User: What surface does this nanobody cover on its target, a Gcp-like domain-containing protein from Candidatus Levybacteria?

Target: MVRLTIDTTDSAQVMVGLCIDEKEDKIVQDVERGNSQKVLLLIDTLLKQNRLHPTEIDEVEVNSGPGSFTGIKVGVSLANALGFALNVPVNGGISAKPKYE

Starting nanobody: EVQLVESGGGLVQPGGSLRLSCTTSTSISDSQLFGWYRQAPGKQRELVASIFLPENIYYADSMKGRFTISRDNARNTVFLEMNNLTTEDTAVYYCNALLLPPGGGAELYWGQGTQVTVSS

The two are predicted to dock like this:
Amino acid sequence: MVRLTIDTTDSAQVMVGLCIDEKEDKIVQDVERGNSQKVLLLIDTLLKQNRLHPTEIDEVEVNSGPGSFTGIKVGVSLANALGFALNVPVNGGISAKPKYE
Amino acid sequence: EVQLVESGGGLVQPGGSLRLSCTTSTSISDSQLFGWYRQAPGKQRELVASIFLPENIYYADSMKGRFTISRDNARNTVFLEMNNLTTEDTAVYYCNALLLPPGGGAELYWGQGTQVTVSS
Repeated sequence: MVRLTIDTTDSAQVMVGLCIDEKEDKIVQDVERGNSQKVLLLIDTLLKQNRLHPTEIDEVEVNSGPGSFTGIKVGVSLANALGFALNVPVNGGISAKPKYE
Repeated sequence: EVQLVESGGGLVQPGGSLRLSCTTSTSISDSQLFGWYRQAPGKQRELVASIFLPENIYYADSMKGRFTISRDNARNTVFLEMNNLTTEDTAVYYCNALLLPPGGGAELYWGQGTQVTVSS
């Protein structure tokens, strides 16, 4: 079981994580606001560090908020697009819904 | 608005080959995700292949060894090379793109589709 986690609700940093069975790995990075390409690159970095291909992801979880409006938009939209493209659940369902406040 | 245009579909005999192209109206980069999907009559749309970053490629099990996805960023084009086609590959093939604009969220765009018909 491989779960990808994304948290972009903080305006000053991004967290991406992998939970592989019971083991966790994560990256927390200070970011320029609204940089969704950076989030995807962090996800790729985390997968490579764990010698995993994106198709081995079984589920995606994303922090839907509350928090930074721009940050939530970036994280939720990316998570939903990945869930759709990889055909895996997001937050246990078809997609995550943003919670702006 | 970003547009995706598929081409290269058509009628082909079983065992034949086709190469589909998907050209985008905007510049593409390795950090963007692209996919090919298909929808046969009476079936749900299914993922065929996807590519993001230079080395991250996925194929659905039934397409492994027969289909190849690739991209040419200089021409804003993503390809699907299909070999050893059977009648079960008959479908409308769609490309999509996940674009990551600065300052915005991820945006997923779909093409209009191109028909592939495999028939003797």

Reply: It covers a largely helical face. With each chain numbered sequentially, not by an antibody scheme, CDR2 lies against target Leu40, Asp44 and Pro54, while CDR3 reaches from target Ser36 across Leu78 to Phe84. All structures and outcomes here are computed, with no experimental check.

User: Taking the start as the baseline, what does Leu53Arg/Leu100Ser do?

Reply: Binder Leu53 rests on target Asp44. Binder Leu100 lies against target Ser36, Gln37 and Leu40, its backbone hydrogen bonding to Gln37. The model rates this mutant less likely to bind and cannot place it reliably. Serine may give up useful nonpolar contact, though arginine could also be responsible.

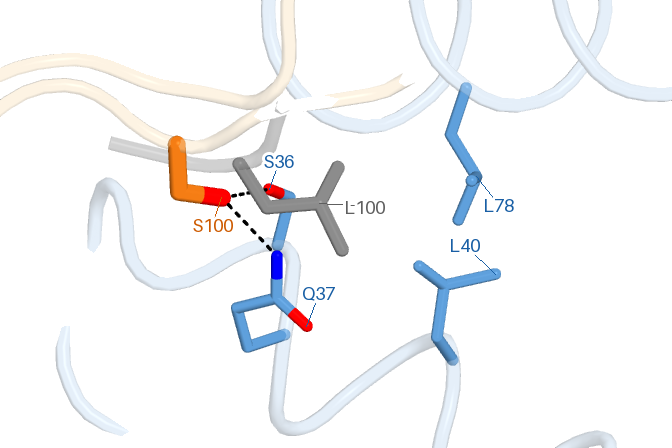
Leu100Ser near target Ser36, Gln37, Leu40 and Leu78, with the old side chain gray, the new orange and target residues blue. Each close-up shows one of several predicted models, with close polar atoms joined by dashes; the discussion ignores those that don't recur across predictions.

User: And Gly104Gln/Leu108Trp?

Reply: In CDR3, the Gly104 backbone hydrogen bonds to target Ser36, and Leu108 touches target Phe84. Predicted binding becomes less likely, with no dependable pose. Glutamine may restrict the loop, or tryptophan may be too bulky.

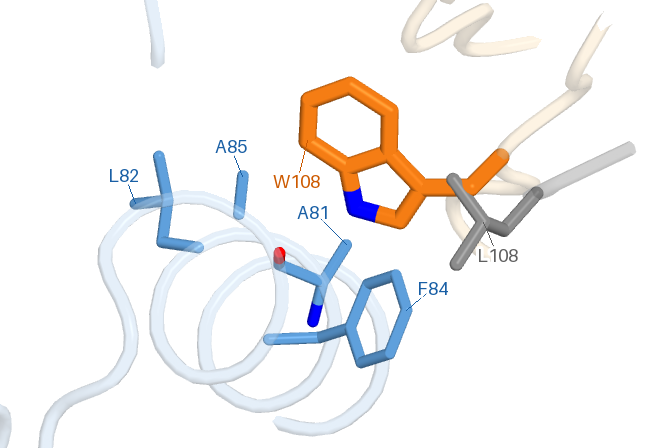
Leu108Trp beside target Ala81, Leu82, Phe84 and Ala85.

User: What about Gly105Leu alone?

Reply: Binder Gly105 only grazes target Lys73, Val74 and Ser77. By the model, the mutant is about as likely to bind as before, so the baseline stays. Its placement is too uncertain to say what leucine touches.

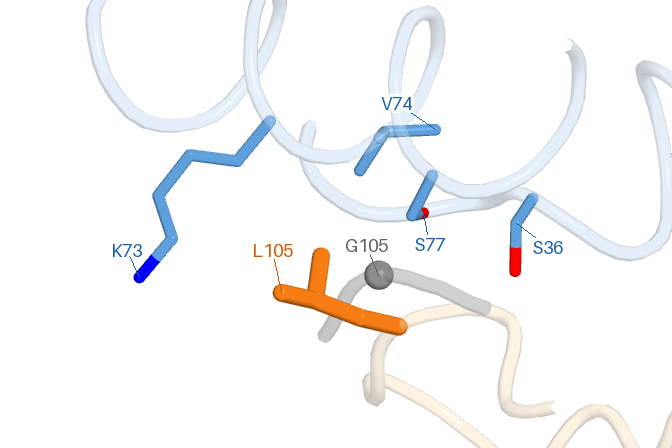
Gly105Leu near target Ser36, Lys73, Val74 and Ser77.

User: How does Phe52Tyr/Tyr58Phe fare?

Reply: In CDR2, Phe52 sits on target Leu40 and Pro54, and Tyr58 on target Thr55. Moving a hydroxyl between these rings makes binding less likely in the model, and no clear pose emerges. A polar group may be unwelcome on that nonpolar patch, but the two effects cannot be separated.

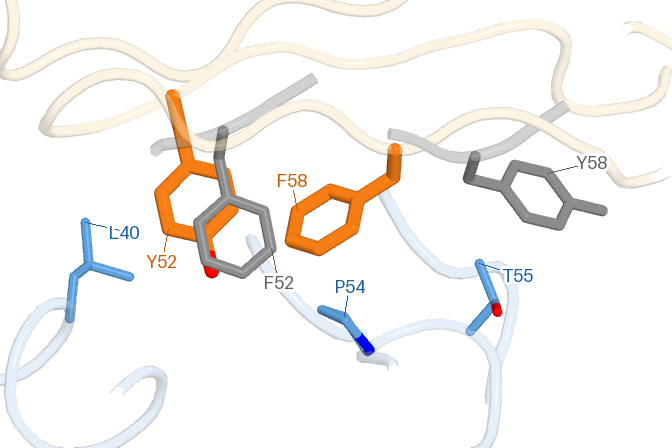
Phe52Tyr/Tyr58Phe with target Leu40, Pro54 and Thr55.

User: What happens with Leu100Ile?

Reply: Binder Leu100 covers target Ser36, Gln37 and Leu40. The mutant is more likely to bind, by the model, and becomes the baseline. Isoleucine keeps those contacts and the backbone hydrogen bond, and adds target Leu78. Branching closer to the backbone probably fits better between the two target leucines. Elsewhere, binder Arg45 engages target Phe84, while binder Leu53 leaves target Asp44.

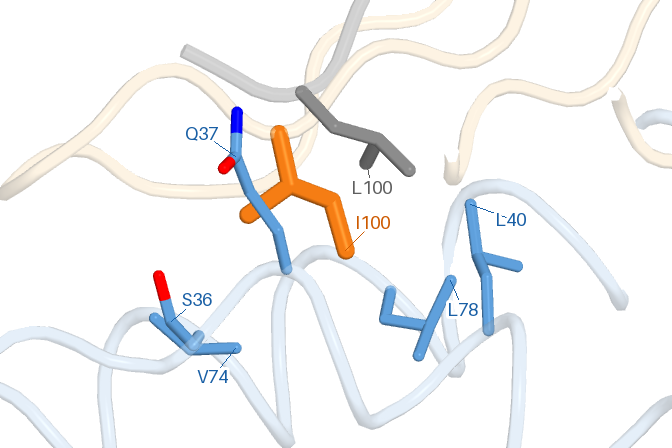
Leu100Ile among target Ser36, Gln37, Leu40, Val74 and Leu78.

User: And Gly104Ser/Gly105Val?

Reply: Both binder glycines skim target Lys73 and Val74, with Gly104 also near target Ser36 and Gly105 near target Ser77. The prediction makes this mutant less likely to bind and leaves its pose unresolved. Removing both glycines may hinder the turn of CDR3.

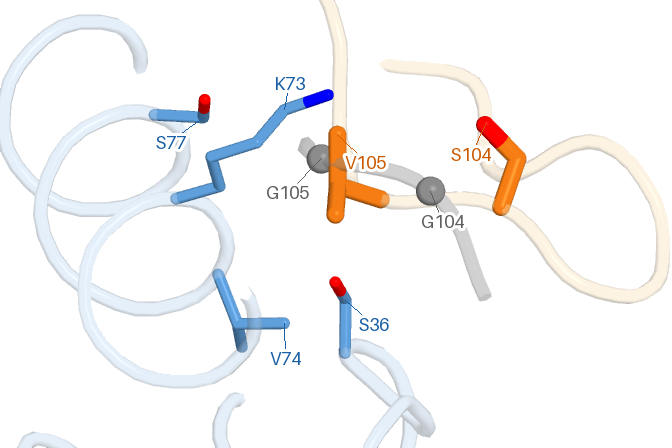
Gly104Ser/Gly105Val near target Ser36, Lys73, Val74 and Ser77.

User: What does Leu98Gln/Leu108Phe do?

Reply: Binder Leu98 nestles among target Leu40, Leu78, Ala81 and Leu82, and binder Leu108 now meets target Ala81, Phe84 and Ala85. The model finds binding far less likely and offers no trustworthy pose. Burying a polar amide among leucines is probably costly, and phenylalanine may crowd the helix.

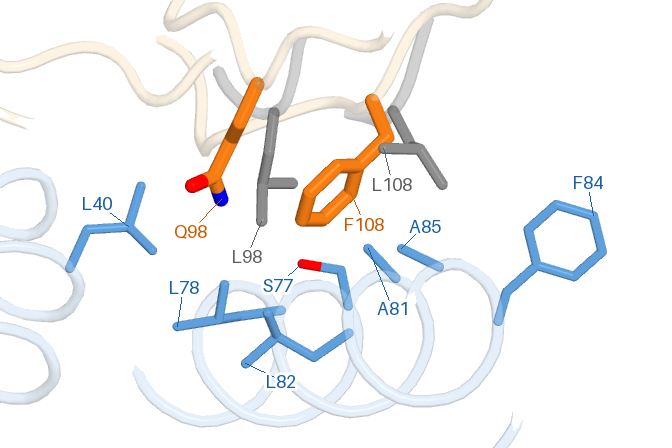
Leu98Gln/Leu108Phe laid onto the earlier design's pose, near target Leu40, Leu78, Ala81, Leu82, Phe84 and Ala85.

User: How about Gly105Leu/Leu108Ala?

Reply: Binder Gly105 hardly reaches target Lys73, Val74 and Ser77, while binder Leu108 lies on target Ala81, Phe84 and Ala85. This mutant is far more likely to bind, by the model, and is the new baseline.

Leu105 now presses against the residues glycine skimmed, and Ala108 retains all of leucine's partners. Binder Phe52 and Asn56 gain target His53, and binder Leu53 regains target Asp44, while binder Tyr37 and Arg45 lose contacts at target Ala85 and Phe84, respectively. Since Gly105Leu alone made little difference earlier, the smaller alanine may let the nanobody settle so that Leu105 becomes useful. Alanine is not tested alone, however.

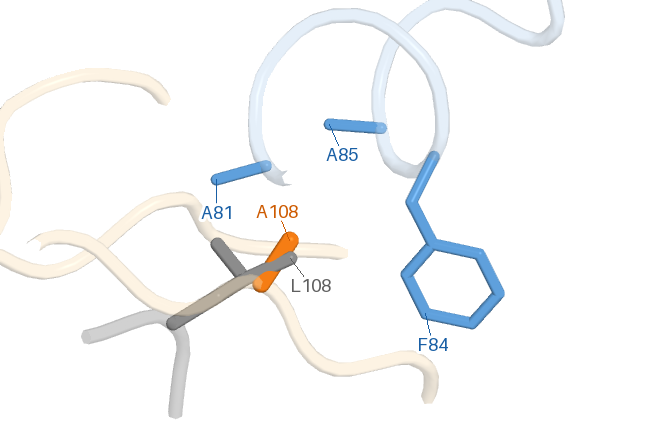
Leu108Ala against target Ala81, Phe84 and Ala85.

User: What of Glu55Asp/Tyr58Lys?

Reply: Binder Glu55 has no lasting target contact, and binder Tyr58 now leans on target His53 and Glu56. Predicted binding becomes more likely, so both substitutions join the baseline. Asp55 forms a salt bridge with target Lys48, and Lys58 keeps tyrosine's partners while forming one with target Glu56. Matching these charges plausibly secures CDR2, where Ser50, Phe52 and Leu53 also gain contacts, though binder Gly104 loses its hydrogen bond to target Ser36.

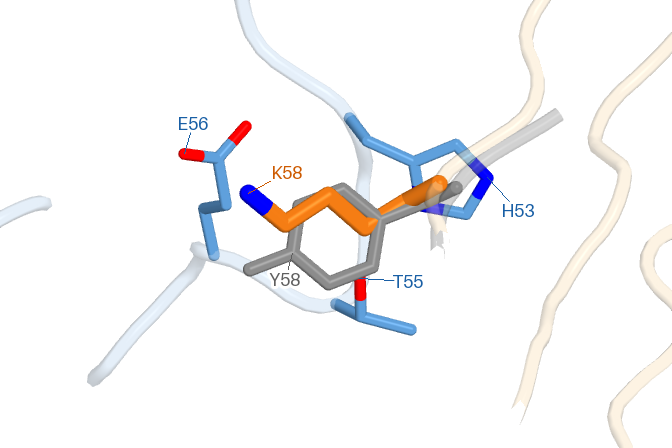
Tyr58Lys near target His53, Thr55 and Glu56.

User: And Asp30Ser/Phe34Leu?

Reply: Neither CDR1 residue touches the target consistently. The modelled likelihood of binding is essentially unchanged, and the baseline stands. The replacements also stay off the target, which may explain the indifference, although binder Leu33 picks up target Leu86.

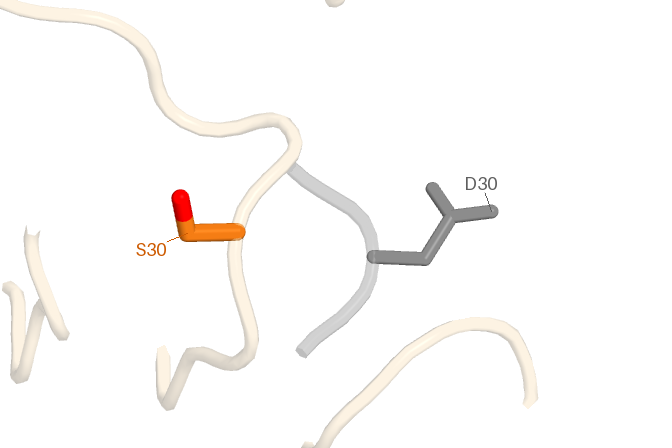
Asp30Ser with the old binder laid onto the new pose, and no target residue close enough to draw.

User: How does Gly104Glu/Leu105Ile do?

Reply: Binder Gly104 brushes target Ser36, and binder Leu105 covers target Lys73, Val74 and Ser77. By the model, the mutant is less likely to bind. Glutamate gains no contact, and isoleucine loses Val74. Leucine's shape may reach that valine better, or the loop may need its glycine.

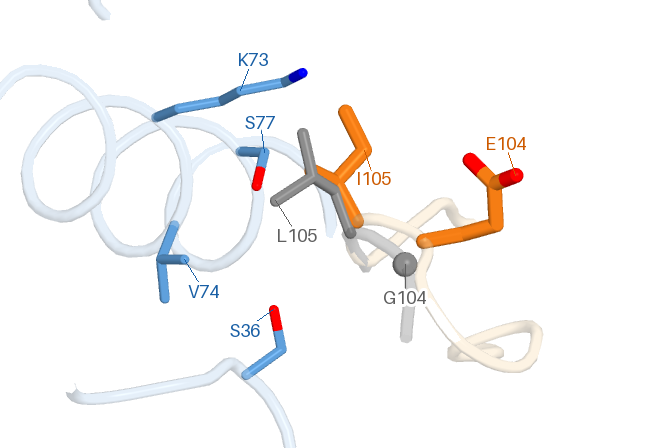
Gly104Glu/Leu105Ile with target Ser36, Lys73, Val74 and Ser77.

User: What about Asn96Ala/Ala108Leu?

Reply: Binder Asn96 hydrogen bonds to the backbone of target Ala85, and binder Ala108 fits against target Ala81, Phe84 and Ala85. Binding is far less likely in the prediction, and the pose becomes uncertain. Alanine cannot make asparagine's side-chain bond, and leucine restores bulk at 108. Either could unseat this end of the interface.

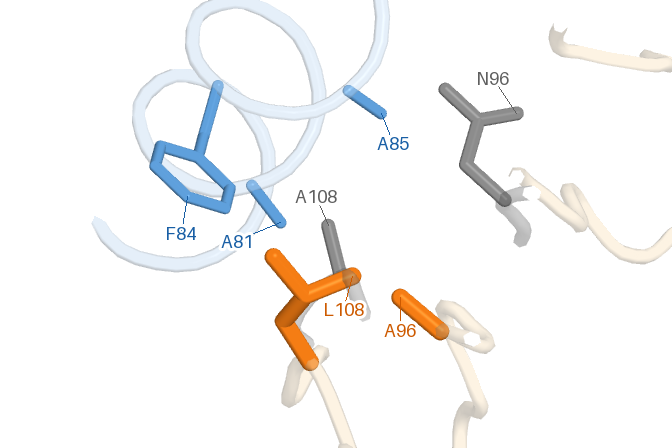
Asn96Ala/Ala108Leu near target Ala81, Phe84 and Ala85.

User: And Gln32Ser/Pro101Leu?

Reply: Binder Gln32 just grazes target Leu40, and binder Pro101 has no persistent contact. The model judges the mutant more likely to bind, making it the baseline. Ser32 remains marginal and Leu101 stays off the target, so their contacts do not explain the gain. Binder Gly104 does recover its backbone hydrogen bond to target Ser36, perhaps because losing proline relaxes the loop.

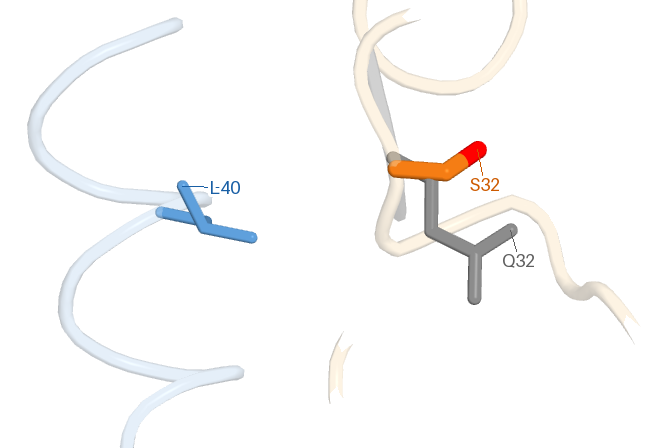
Gln32Ser near target Leu40.

User: What does Asn56Met/Leu105Gln do?

Reply: Binder Asn56 touches target Lys48 and His53 and hydrogen bonds to target Asp44, the Leu52 backbone and, through its own backbone, His53. Binder Leu105 spans target Lys73, Val74 and Ser77. This mutant is less likely to bind, by the model. Methionine adds target Pro54 but loses the bonds to Asp44 and Leu52, while glutamine keeps only Ser77. Binder Phe52 also sheds contacts. New CDR3 backbone bonds to target Ser36 apparently do not compensate.

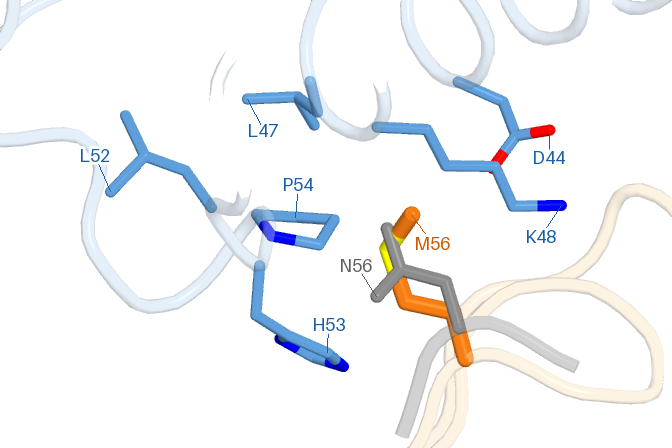
Asn56Met among target Asp44, Leu47, Lys48, Leu52, His53 and Pro54.

User: How about Ile100Tyr/Leu105Gly?

Reply: Binder Ile100 now rests on target Ser36 and Leu40, and binder Leu105 on target Lys73, Val74 and Ser77. The predicted chance of binding falls. Tyrosine trades Leu40 for target Gln37, glycine merely skims Ser36 and Ser77, and binder Phe52 loses target Ile43, Leu47 and His53. The lost nonpolar packing probably outweighs new hydrogen bonds from binder Ser31 and Gly104.

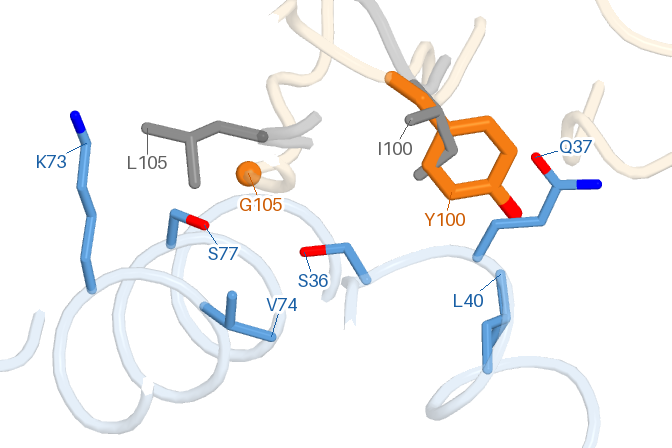
Ile100Tyr/Leu105Gly with target Ser36, Gln37, Leu40, Lys73, Val74 and Ser77.

User: What happens with Ile51Val/Leu98Tyr?

Reply: Binder Ile51 scarcely meets target His53, while binder Leu98 sits against target Leu78, Ala81 and Leu82. The model makes this mutant far less likely to bind. Valine stays peripheral, and tyrosine exchanges Leu82 for target Leu40. Binder Asn56, Lys58 and Asn96 lose their polar links to target Asp44, Glu56 and Ala85, respectively. The larger ring may wedge the surfaces apart, though valine could contribute.

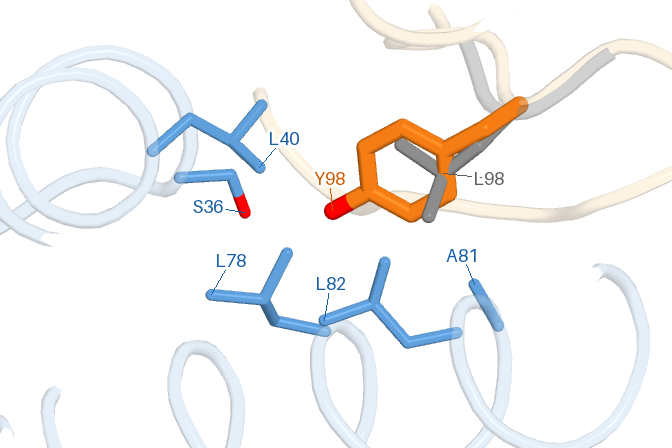
Leu98Tyr near target Ser36, Leu40, Leu78, Ala81 and Leu82.

User: And Leu33Phe/Asn56Tyr?

Reply: Binder Leu33 touches target Pro54, and binder Asn56 bonds to target Asp44, Leu52 and His53. By the model, binding is far less likely. Phenylalanine moves onto target Thr55, Ala85 and Leu86, while tyrosine keeps the bonds to Leu52 and His53 but loses Asp44. Binder Ser50 loses its bond to His53, and binder Phe52 leaves target Ile43 and Leu47. The added bulk may displace CDR2.

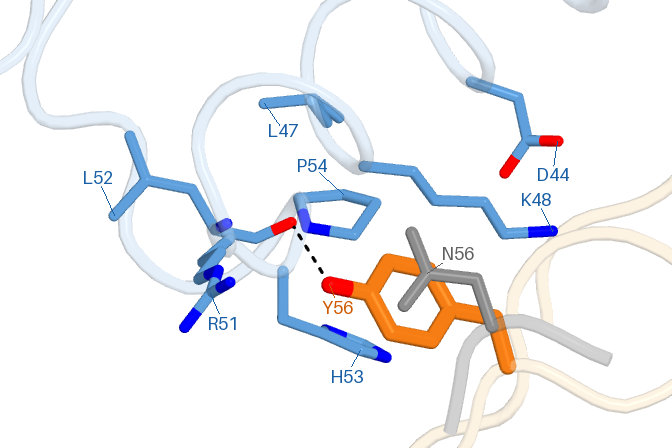
Asn56Tyr among target Asp44, Leu47, Lys48, Arg51, Leu52, His53 and Pro54.

User: Which design comes out best, and what does this target want?

Reply: The best carries Gln32Ser/Glu55Asp/Tyr58Lys/Leu100Ile/Pro101Leu/Gly105Leu/Leu108Ala. It has a confidently predicted interface and is far more likely to bind than the start, by the model.

Its sequence: EVQLVESGGGLVQPGGSLRLSCTTSTSISDSSLFGWYRQAPGKQRELVASIFLPDNIKYADSMKGRFTISRDNARNTVFLEMNNLTTEDTAVYYCNALLILPGGLAEAYWGQGTQVTVSS

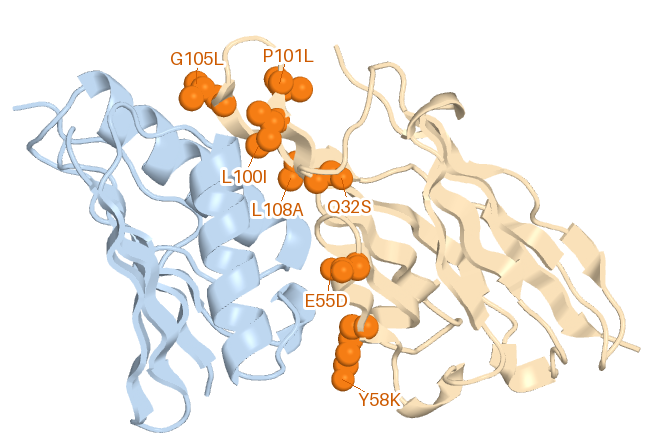
The final complex, with the target pale blue, the binder pale orange and side chains that differ from the start as orange spheres.

The predictions favor nonpolar side chains sized to each site. In CDR3, that means Leu98 against target Leu78, Ala81 and Leu82, Ile100 on target Leu40, Leu105 over target Val74, and a small Ala108 beside target Ala81, Phe84 and Ala85. Binder Phe52 covers the patch around target Leu40, Ile43 and Pro54, and framework Trp110 holds target Phe84.

Around this core, they favor matched polar partners: binder Asp55 with target Lys48, binder Lys58 with target Glu56, binder Asn56 with target Asp44, and binder Asn96 with the target Ala85 backbone.

They disfavor bulk at binder position 108, polar or aromatic replacements at 98 and 100, and giving up Asn56, Asn96 or Gly104. Because that evidence comes from paired substitutions, each individual preference remains an inference.